# Side-chain edits in a nanobody against a peptidase M28 domain protein

A protein surface that mixes charged and nonpolar groups poses a double problem: a binder must cover the nonpolar parts while compensating the charges for any water it displaces. This site, on a peptidase M28 domain-containing protein from the Bacteroidota/Chlorobiota group, set several glutamates and a few basic residues among aromatic rings and prolines.

Target sequence: MEGNRKDEYVVFSAHYDHIGIRQPNTANADSIANGANDNASGTTAVIELAKYFKSKGKPERTLLFVAFTAEESGGYGSQYFSKQLEPDQIMAMFNIEMIGKPAVEGPNTAWITGFEKSSFGELLQKSAEGTIYEFYPDPYPNQNLFYRSDNATLARLGVPAHTISTTPIDVDPDYHQVSDEFETINVAHLTNTIRAISQAAVGIVSGQDTPTRVDASQLN

Starting nanobody (VHH): EVQLVESGGGLVQPGGSLRLSCAASGFTLSRHTMSWVRQAPGKGLEWIGRIYKRGFVLYNPSLKSLVTISRDNSKNTLYLQMNSLRAEDTATYYCARNVYYNYNTKEVDTSGGYWGQGTTVTVSS

Computed backbone of the complex, before any changes:
Amino acid sequence: MEGNRKDEYVVFSAHYDHIGIRQPNTANADSIANGANDNASGTTAVIELAKYFKSKGKPERTLLFVAFTAEESGGYGSQYFSKQLEPDQIMAMFNIEMIGKPAVEGPNTAWITGFEKSSFGELLQKSAEGTIYEFYPDPYPNQNLFYRSDNATLARLGVPAHTISTTPIDVDPDYHQVSDEFETINVAHLTNTIRAISQAAVGIVSGQDTPTRVDASQLN
Amino acid sequence: EVQLVESGGGLVQPGGSLRLSCAASGFTLSRHTMSWVRQAPGKGLEWIGRIYKRGFVLYNPSLKSLVTISRDNSKNTLYLQMNSLRAEDTATYYCARNVYYNYNTKEVDTSGGYWGQGTTVTVSS
């Protein structure tokens, strides 16, 4: 989706593979049935965000909506993608994972990996002011989640690339299990989270806000 | 009308402790993110930390071991507990609503913020 600033990109991404052989680039009820929270919920969000921003007319920044392959098998999709654009042209990356279940902090909350590594998280929290929604720092710092998802390749190149999630990965009984099915998804929570992300992204998409770069020399 | 009134400041000796209070009126404290901010004489604003609507607290890393932010929703009151106080902790302390912190630049964004008048803490022998 080309914007008025043709050389400034905002990326909305999710991986769509899970266990075994998954069909690429399809976010529908069938893909939700076999990895519903990780990560058909994220893929659904990317599709809904694409529909939302398409309905708003021509954006100020160029928008990319990306579904990555092979995240569970080593992140080949995100490695390939990182070679297609100059990192300095990517103003932000919203990598969306596991948003189908409420956070431990409660409903209408999402957490952001690497919150302190750029101004991305503070900009999202600022956009949520006056709403019931909040964006929190990642509550699992000992799991190094910033480095374990599709945002990591671009973050190592200085891009403010972050993962947004809601799932309480330490207590979710369906996490990386065959029981991660559509029936375990809180659809109202999923819908509210997608709406909150769409609203939080407006300042960045409009060019009013630009997250600070990640200092790649401080990563690892 | 939104009002924030800080209290509990005063003179304290180095190594001492102090608890500051911020009484809120005109809004429900627990429905907003709230911050403590301080300003030493002749210096800029320094963000101390933020309490989220759900009670999670995020601190300035340089102050994390010295301070605790809490609130009492039944009294609509925010607190700042300070321990092991040093001369450089001499400042005017503010509670604020709608205040944001940039971790990269270490600057406080006060645009659109609601502030109290502050309470002064002096750390001196």

All structures and outcomes here were predicted by computation, and none was measured in an experiment. Residues are numbered sequentially along each chain, not by an antibody scheme. Each variant was made from the incumbent, the best design so far, and compared with it.

1. R50I replaced the binder's Arg50, in CDR2, which formed a salt bridge with target Glu122. The edit was predicted to diminish binding, and the starting design remained the incumbent. The variant could not be placed reliably on the target, but the lost charge pair was a likely cause, since isoleucine is short and neutral.

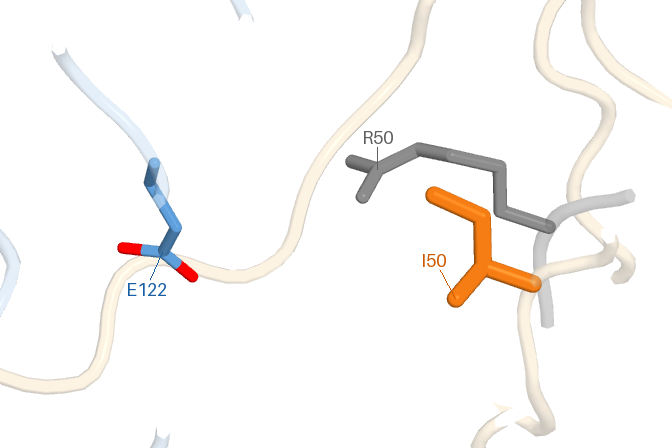
R50I beside target Glu122, with the old side chain in gray, the new one in orange and the target's residues in blue. These views use one predicted model apiece and draw its polar contacts as dashes; some don't hold up in repeat predictions, and the text doesn't count them.

2. R54A shortened a CDR2 arginine that hydrogen-bonded to the backbone of target Pro107 and lay against Thr109. This variant came out behind in the prediction. Its bound geometry was uncertain, although a methyl group presumably could not reach either partner.

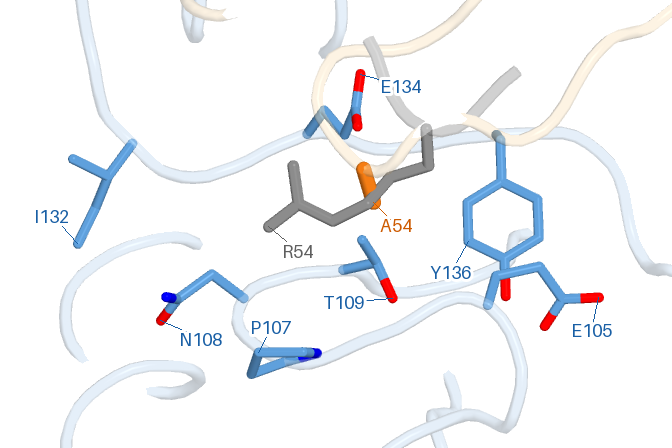
R54A, with target residues including Pro107, Thr109 and Glu134.

3. Y101S removed the ring of Tyr101, in CDR3, which only grazed target Glu122. Predicted binding diminished, and no dependable model of the complex emerged. So faint a contact did not explain the loss.

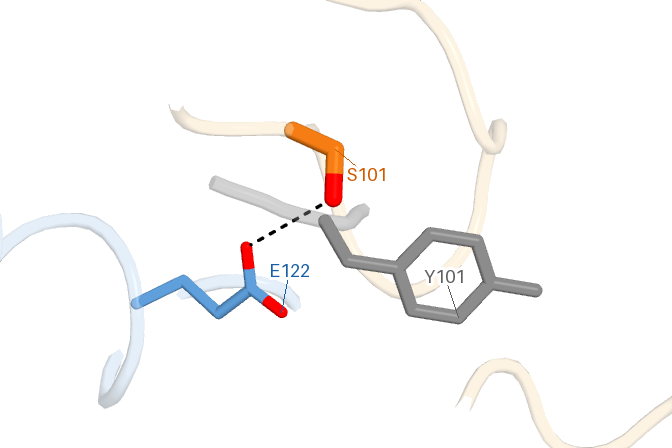
Y101S next to target Glu122.

4. F56R exchanged a CDR2 phenylalanine, in marginal contact with target Tyr136 and Pro137, for arginine. The edit was predicted to boost binding, and the variant became the incumbent. Arg56 formed a salt bridge with target Glu105 and rested against Tyr136. Its long side chain probably supplied both a packing surface and a complementary charge.

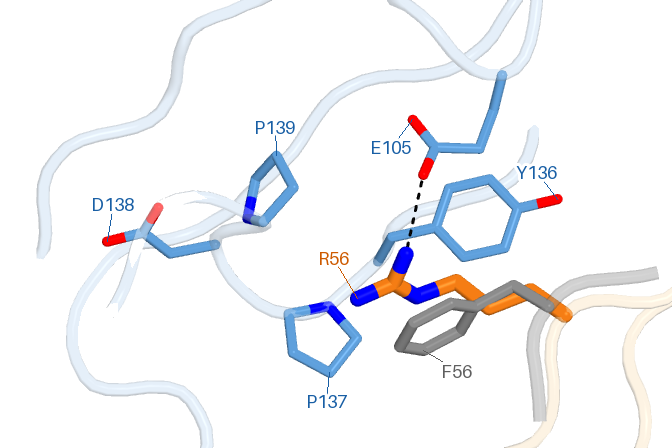
F56R among target residues including Glu105, Tyr136 and Pro137.

5. R54P put proline in place of the binder's Arg54, which now paired with target Glu134 as well as contacting Pro107 and Thr109. The variant came out far behind in the prediction and was set aside. It had no trustworthy bound structure. Proline lacks arginine's charge and hydrogen-bond donors, and its ring may also have distorted CDR2.

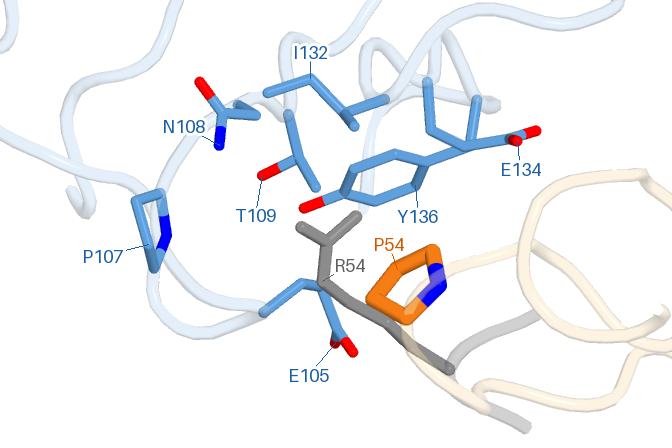
R54P near target Pro107, Thr109 and Glu134.

6. Y52R altered Tyr52, in CDR2, which lay against target Gln125, Glu134 and Tyr136 and hydrogen-bonded to the backbone of Phe135. The change was predicted to diminish binding greatly, and the new contacts could not be established. Even beside a glutamate, a positive charge was apparently no substitute for a fitted aromatic ring.

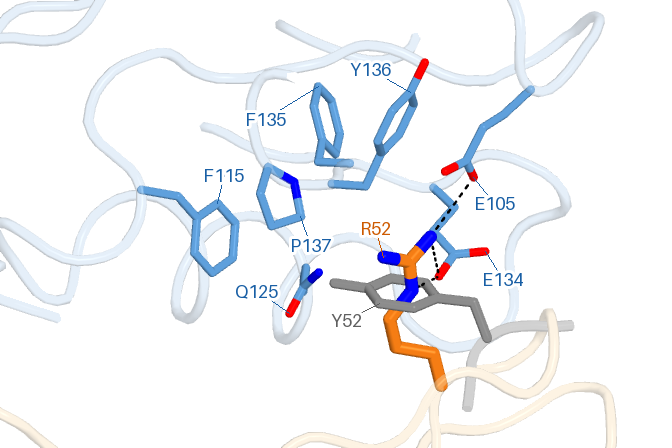
Y52R with target Gln125, Glu134, Phe135, Tyr136 and their neighbors.

7. Y103F removed the hydroxyl from Tyr103, a CDR3 residue nestled against target Phe115, Glu116 and Glu122. This variant came out far ahead in the prediction and became the incumbent, carrying Arg56 with it. Phe103 touched the same residues, so the contacts alone did not explain the gain. Possibly the hydroxyl had been shielded from water without finding a good hydrogen-bond partner.

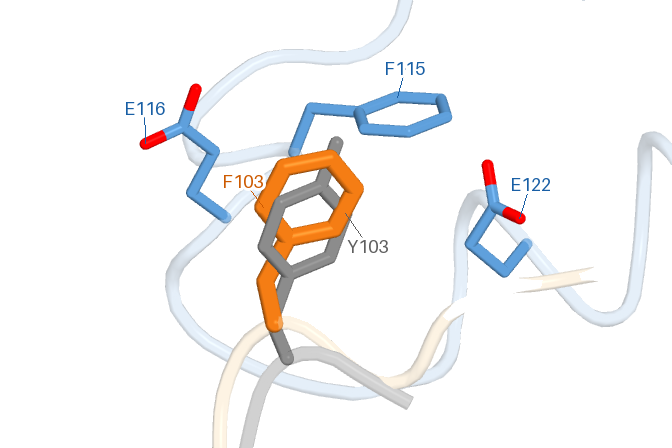
Y103F beside target Phe115, Glu116 and Glu122.

8. R56F restored the original phenylalanine where the binder's Arg56 paired with target Glu105 and leaned on Tyr136. Predicted binding diminished sharply, so arginine stayed. Phe56 lay against target Pro137 instead, and the binder's Tyr52 lost its hydrogen bond to the Phe135 backbone. Arginine thus seemed to support a neighboring contact as well as making its own.

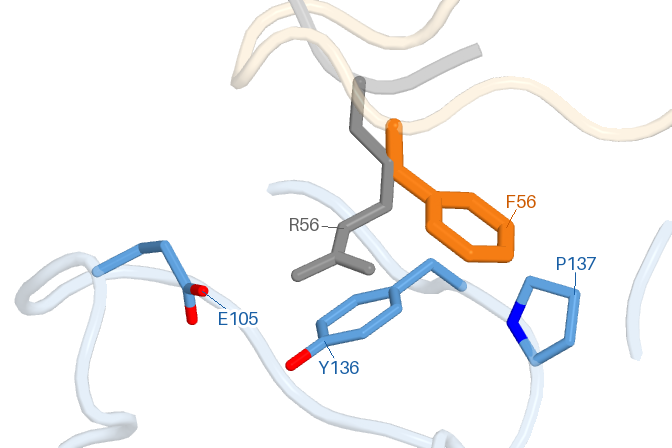
R56F with target Glu105, Tyr136 and Pro137.

9. R50Y substituted tyrosine for the CDR2 arginine that paired with target Glu122. The prediction put the variant far behind the incumbent and left its placement unresolved. With both an aliphatic and an aromatic replacement disfavored, the position probably needed charge more than bulk.

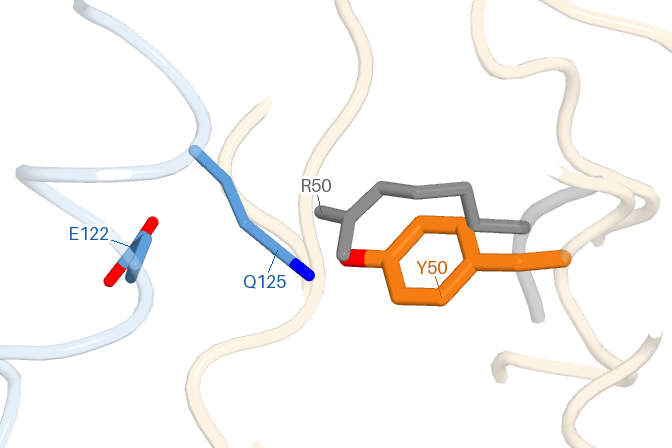
R50Y near target Glu122 and Gln125.

10. R54P was applied again, now to the incumbent containing Phe103, where Arg54 bonded to the backbone of target Pro107 and touched Thr109. It was again predicted to diminish binding greatly, with no reliable complex to inspect. The gain in CDR3 evidently could not offset this disruption of CDR2.

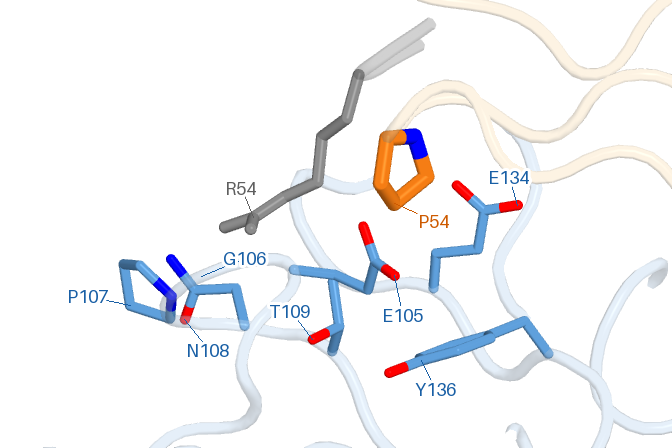
R54P with target residues including Glu105, Pro107 and Thr109.

11. Y100N placed a small amide at Tyr100, in CDR3, which lay along the target's helical residues Gln125 and Lys126 and hydrogen-bonded to Glu129. The variant came out far behind in the prediction. Asn100 kept only the contact with Lys126, probably being too short to span this stretch of the target.

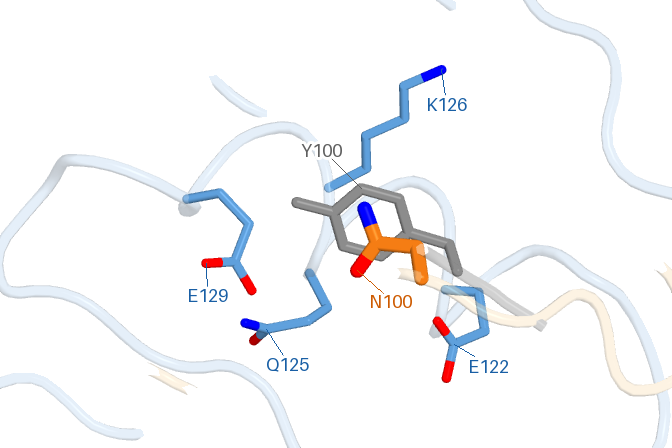
Y100N alongside target Glu122, Gln125, Lys126 and Glu129.

12. Y101T changed the binder's Tyr101, whose backbone now hydrogen-bonded to target Glu122. A large drop in binding was predicted. Thr101 only brushed Glu122, and the binder's Asn104 lost its packing against target Ser118. Together with the serine variant, this suggested that the tyrosine helped to hold CDR3 in shape.

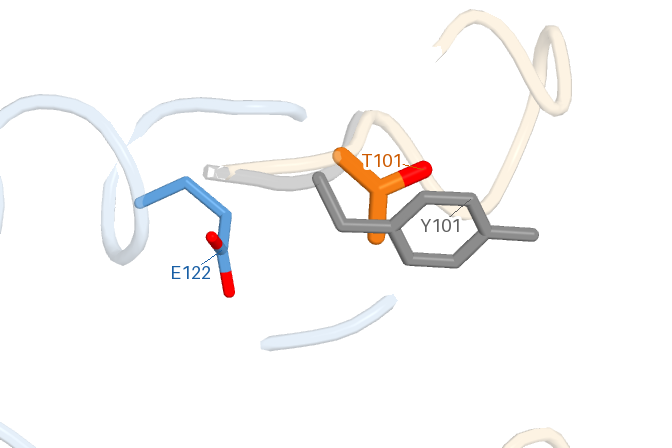
Y101T beside target Glu122.

13. Y100D introduced a carboxylate where the binder's Tyr100 met target Gln125, Lys126 and Glu129. This edit was predicted to diminish binding severely, and the variant's own bound arrangement remained uncertain. Loss of the ring was a likely cause, as with asparagine, and nearby target glutamates may have repelled the aspartate.

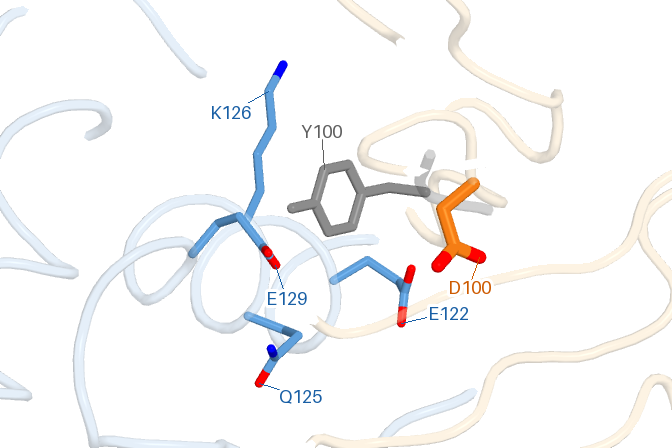
Y100D laid onto the earlier design's pose, with target Glu122, Gln125, Lys126 and Glu129.

14. N104V replaced Asn104, in CDR3, which touched target Ser118 and hydrogen-bonded to Thr212 and the backbones of Lys117, Ser118 and Ser119. The variant came out ahead in the prediction and became the incumbent. Val104 made none of those hydrogen bonds but sat against Ser118 and Thr212. Interface hydrogen bonds replace bonds to water and can yield little net benefit, so a compact nonpolar group may have been cheaper to bury.

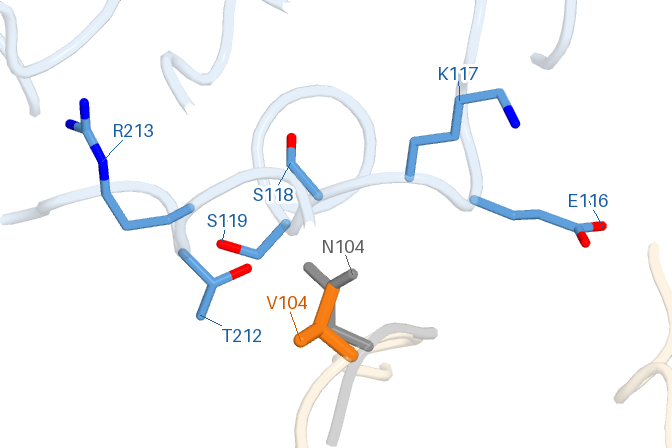
N104V among target residues including Lys117, Ser118, Ser119 and Thr212.

15. Y100R put a long, basic side chain in place of the binder's Tyr100, still in contact with target Gln125, Lys126 and Glu129. In the prediction it fell far behind, and the incumbent stood. Arg100 touched Lys126, bringing like charges together, while the binder's Asp109 lost its salt bridge to that lysine and Ser111 its hydrogen bond. Repulsion probably compounded the loss of the ring.

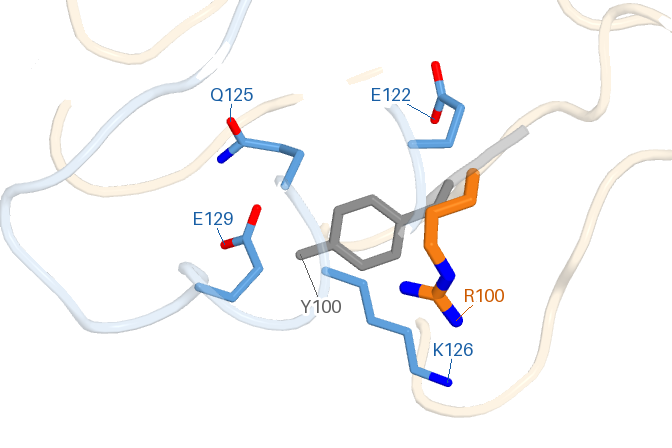
Y100R with target Glu122, Gln125, Lys126 and Glu129.

The best design overall was variant 14, which combined F56R, Y103F and N104V. It came out far ahead of the start in the prediction, and its interface was modelled with confidence.

Final sequence: EVQLVESGGGLVQPGGSLRLSCAASGFTLSRHTMSWVRQAPGKGLEWIGRIYKRGRVLYNPSLKSLVTISRDNSKNTLYLQMNSLRAEDTATYYCARNVYYNFVTKEVDTSGGYWGQGTTVTVSS

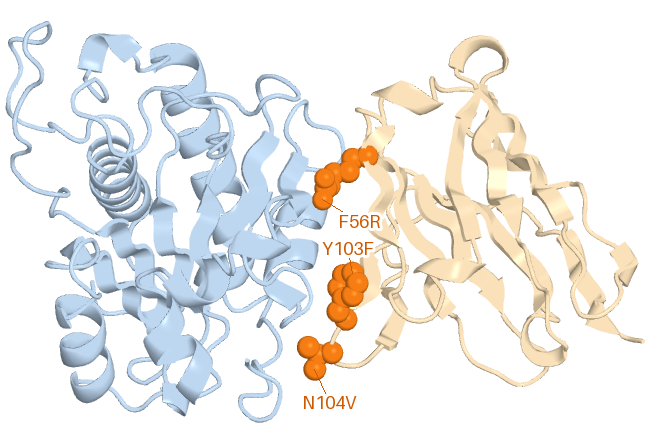
The whole final complex, with the target in pale blue, the binder in pale orange and the side chains that differ from the start as orange spheres.

Against this target, the predictions favored a basic CDR2 with an aromatic residue at its center. Arg50 paired with target Glu122, Arg54 engaged Glu134 and the Pro107 backbone, and Tyr52 lay along the strand from Glu134 to Tyr136. Arginine was also preferred to phenylalanine at binder position 56, where it rested on target Tyr136, although its salt bridge to Glu105 was absent from the final model.

In CDR3, the predictions favored rings and nonpolar packing: Tyr100 across target Gln125, Lys126 and Glu129, Tyr101 as a probable support for the loop, Phe103 against target Phe115, and Val104 against Ser118 and Thr212. They disfavored neutral replacements for the CDR2 arginines, including proline at 54, as well as small polar residues at 100 or 101 and a ring hydroxyl at 103. Despite the site's many glutamates, they also disfavored trading Tyr52 or Tyr100 for arginine.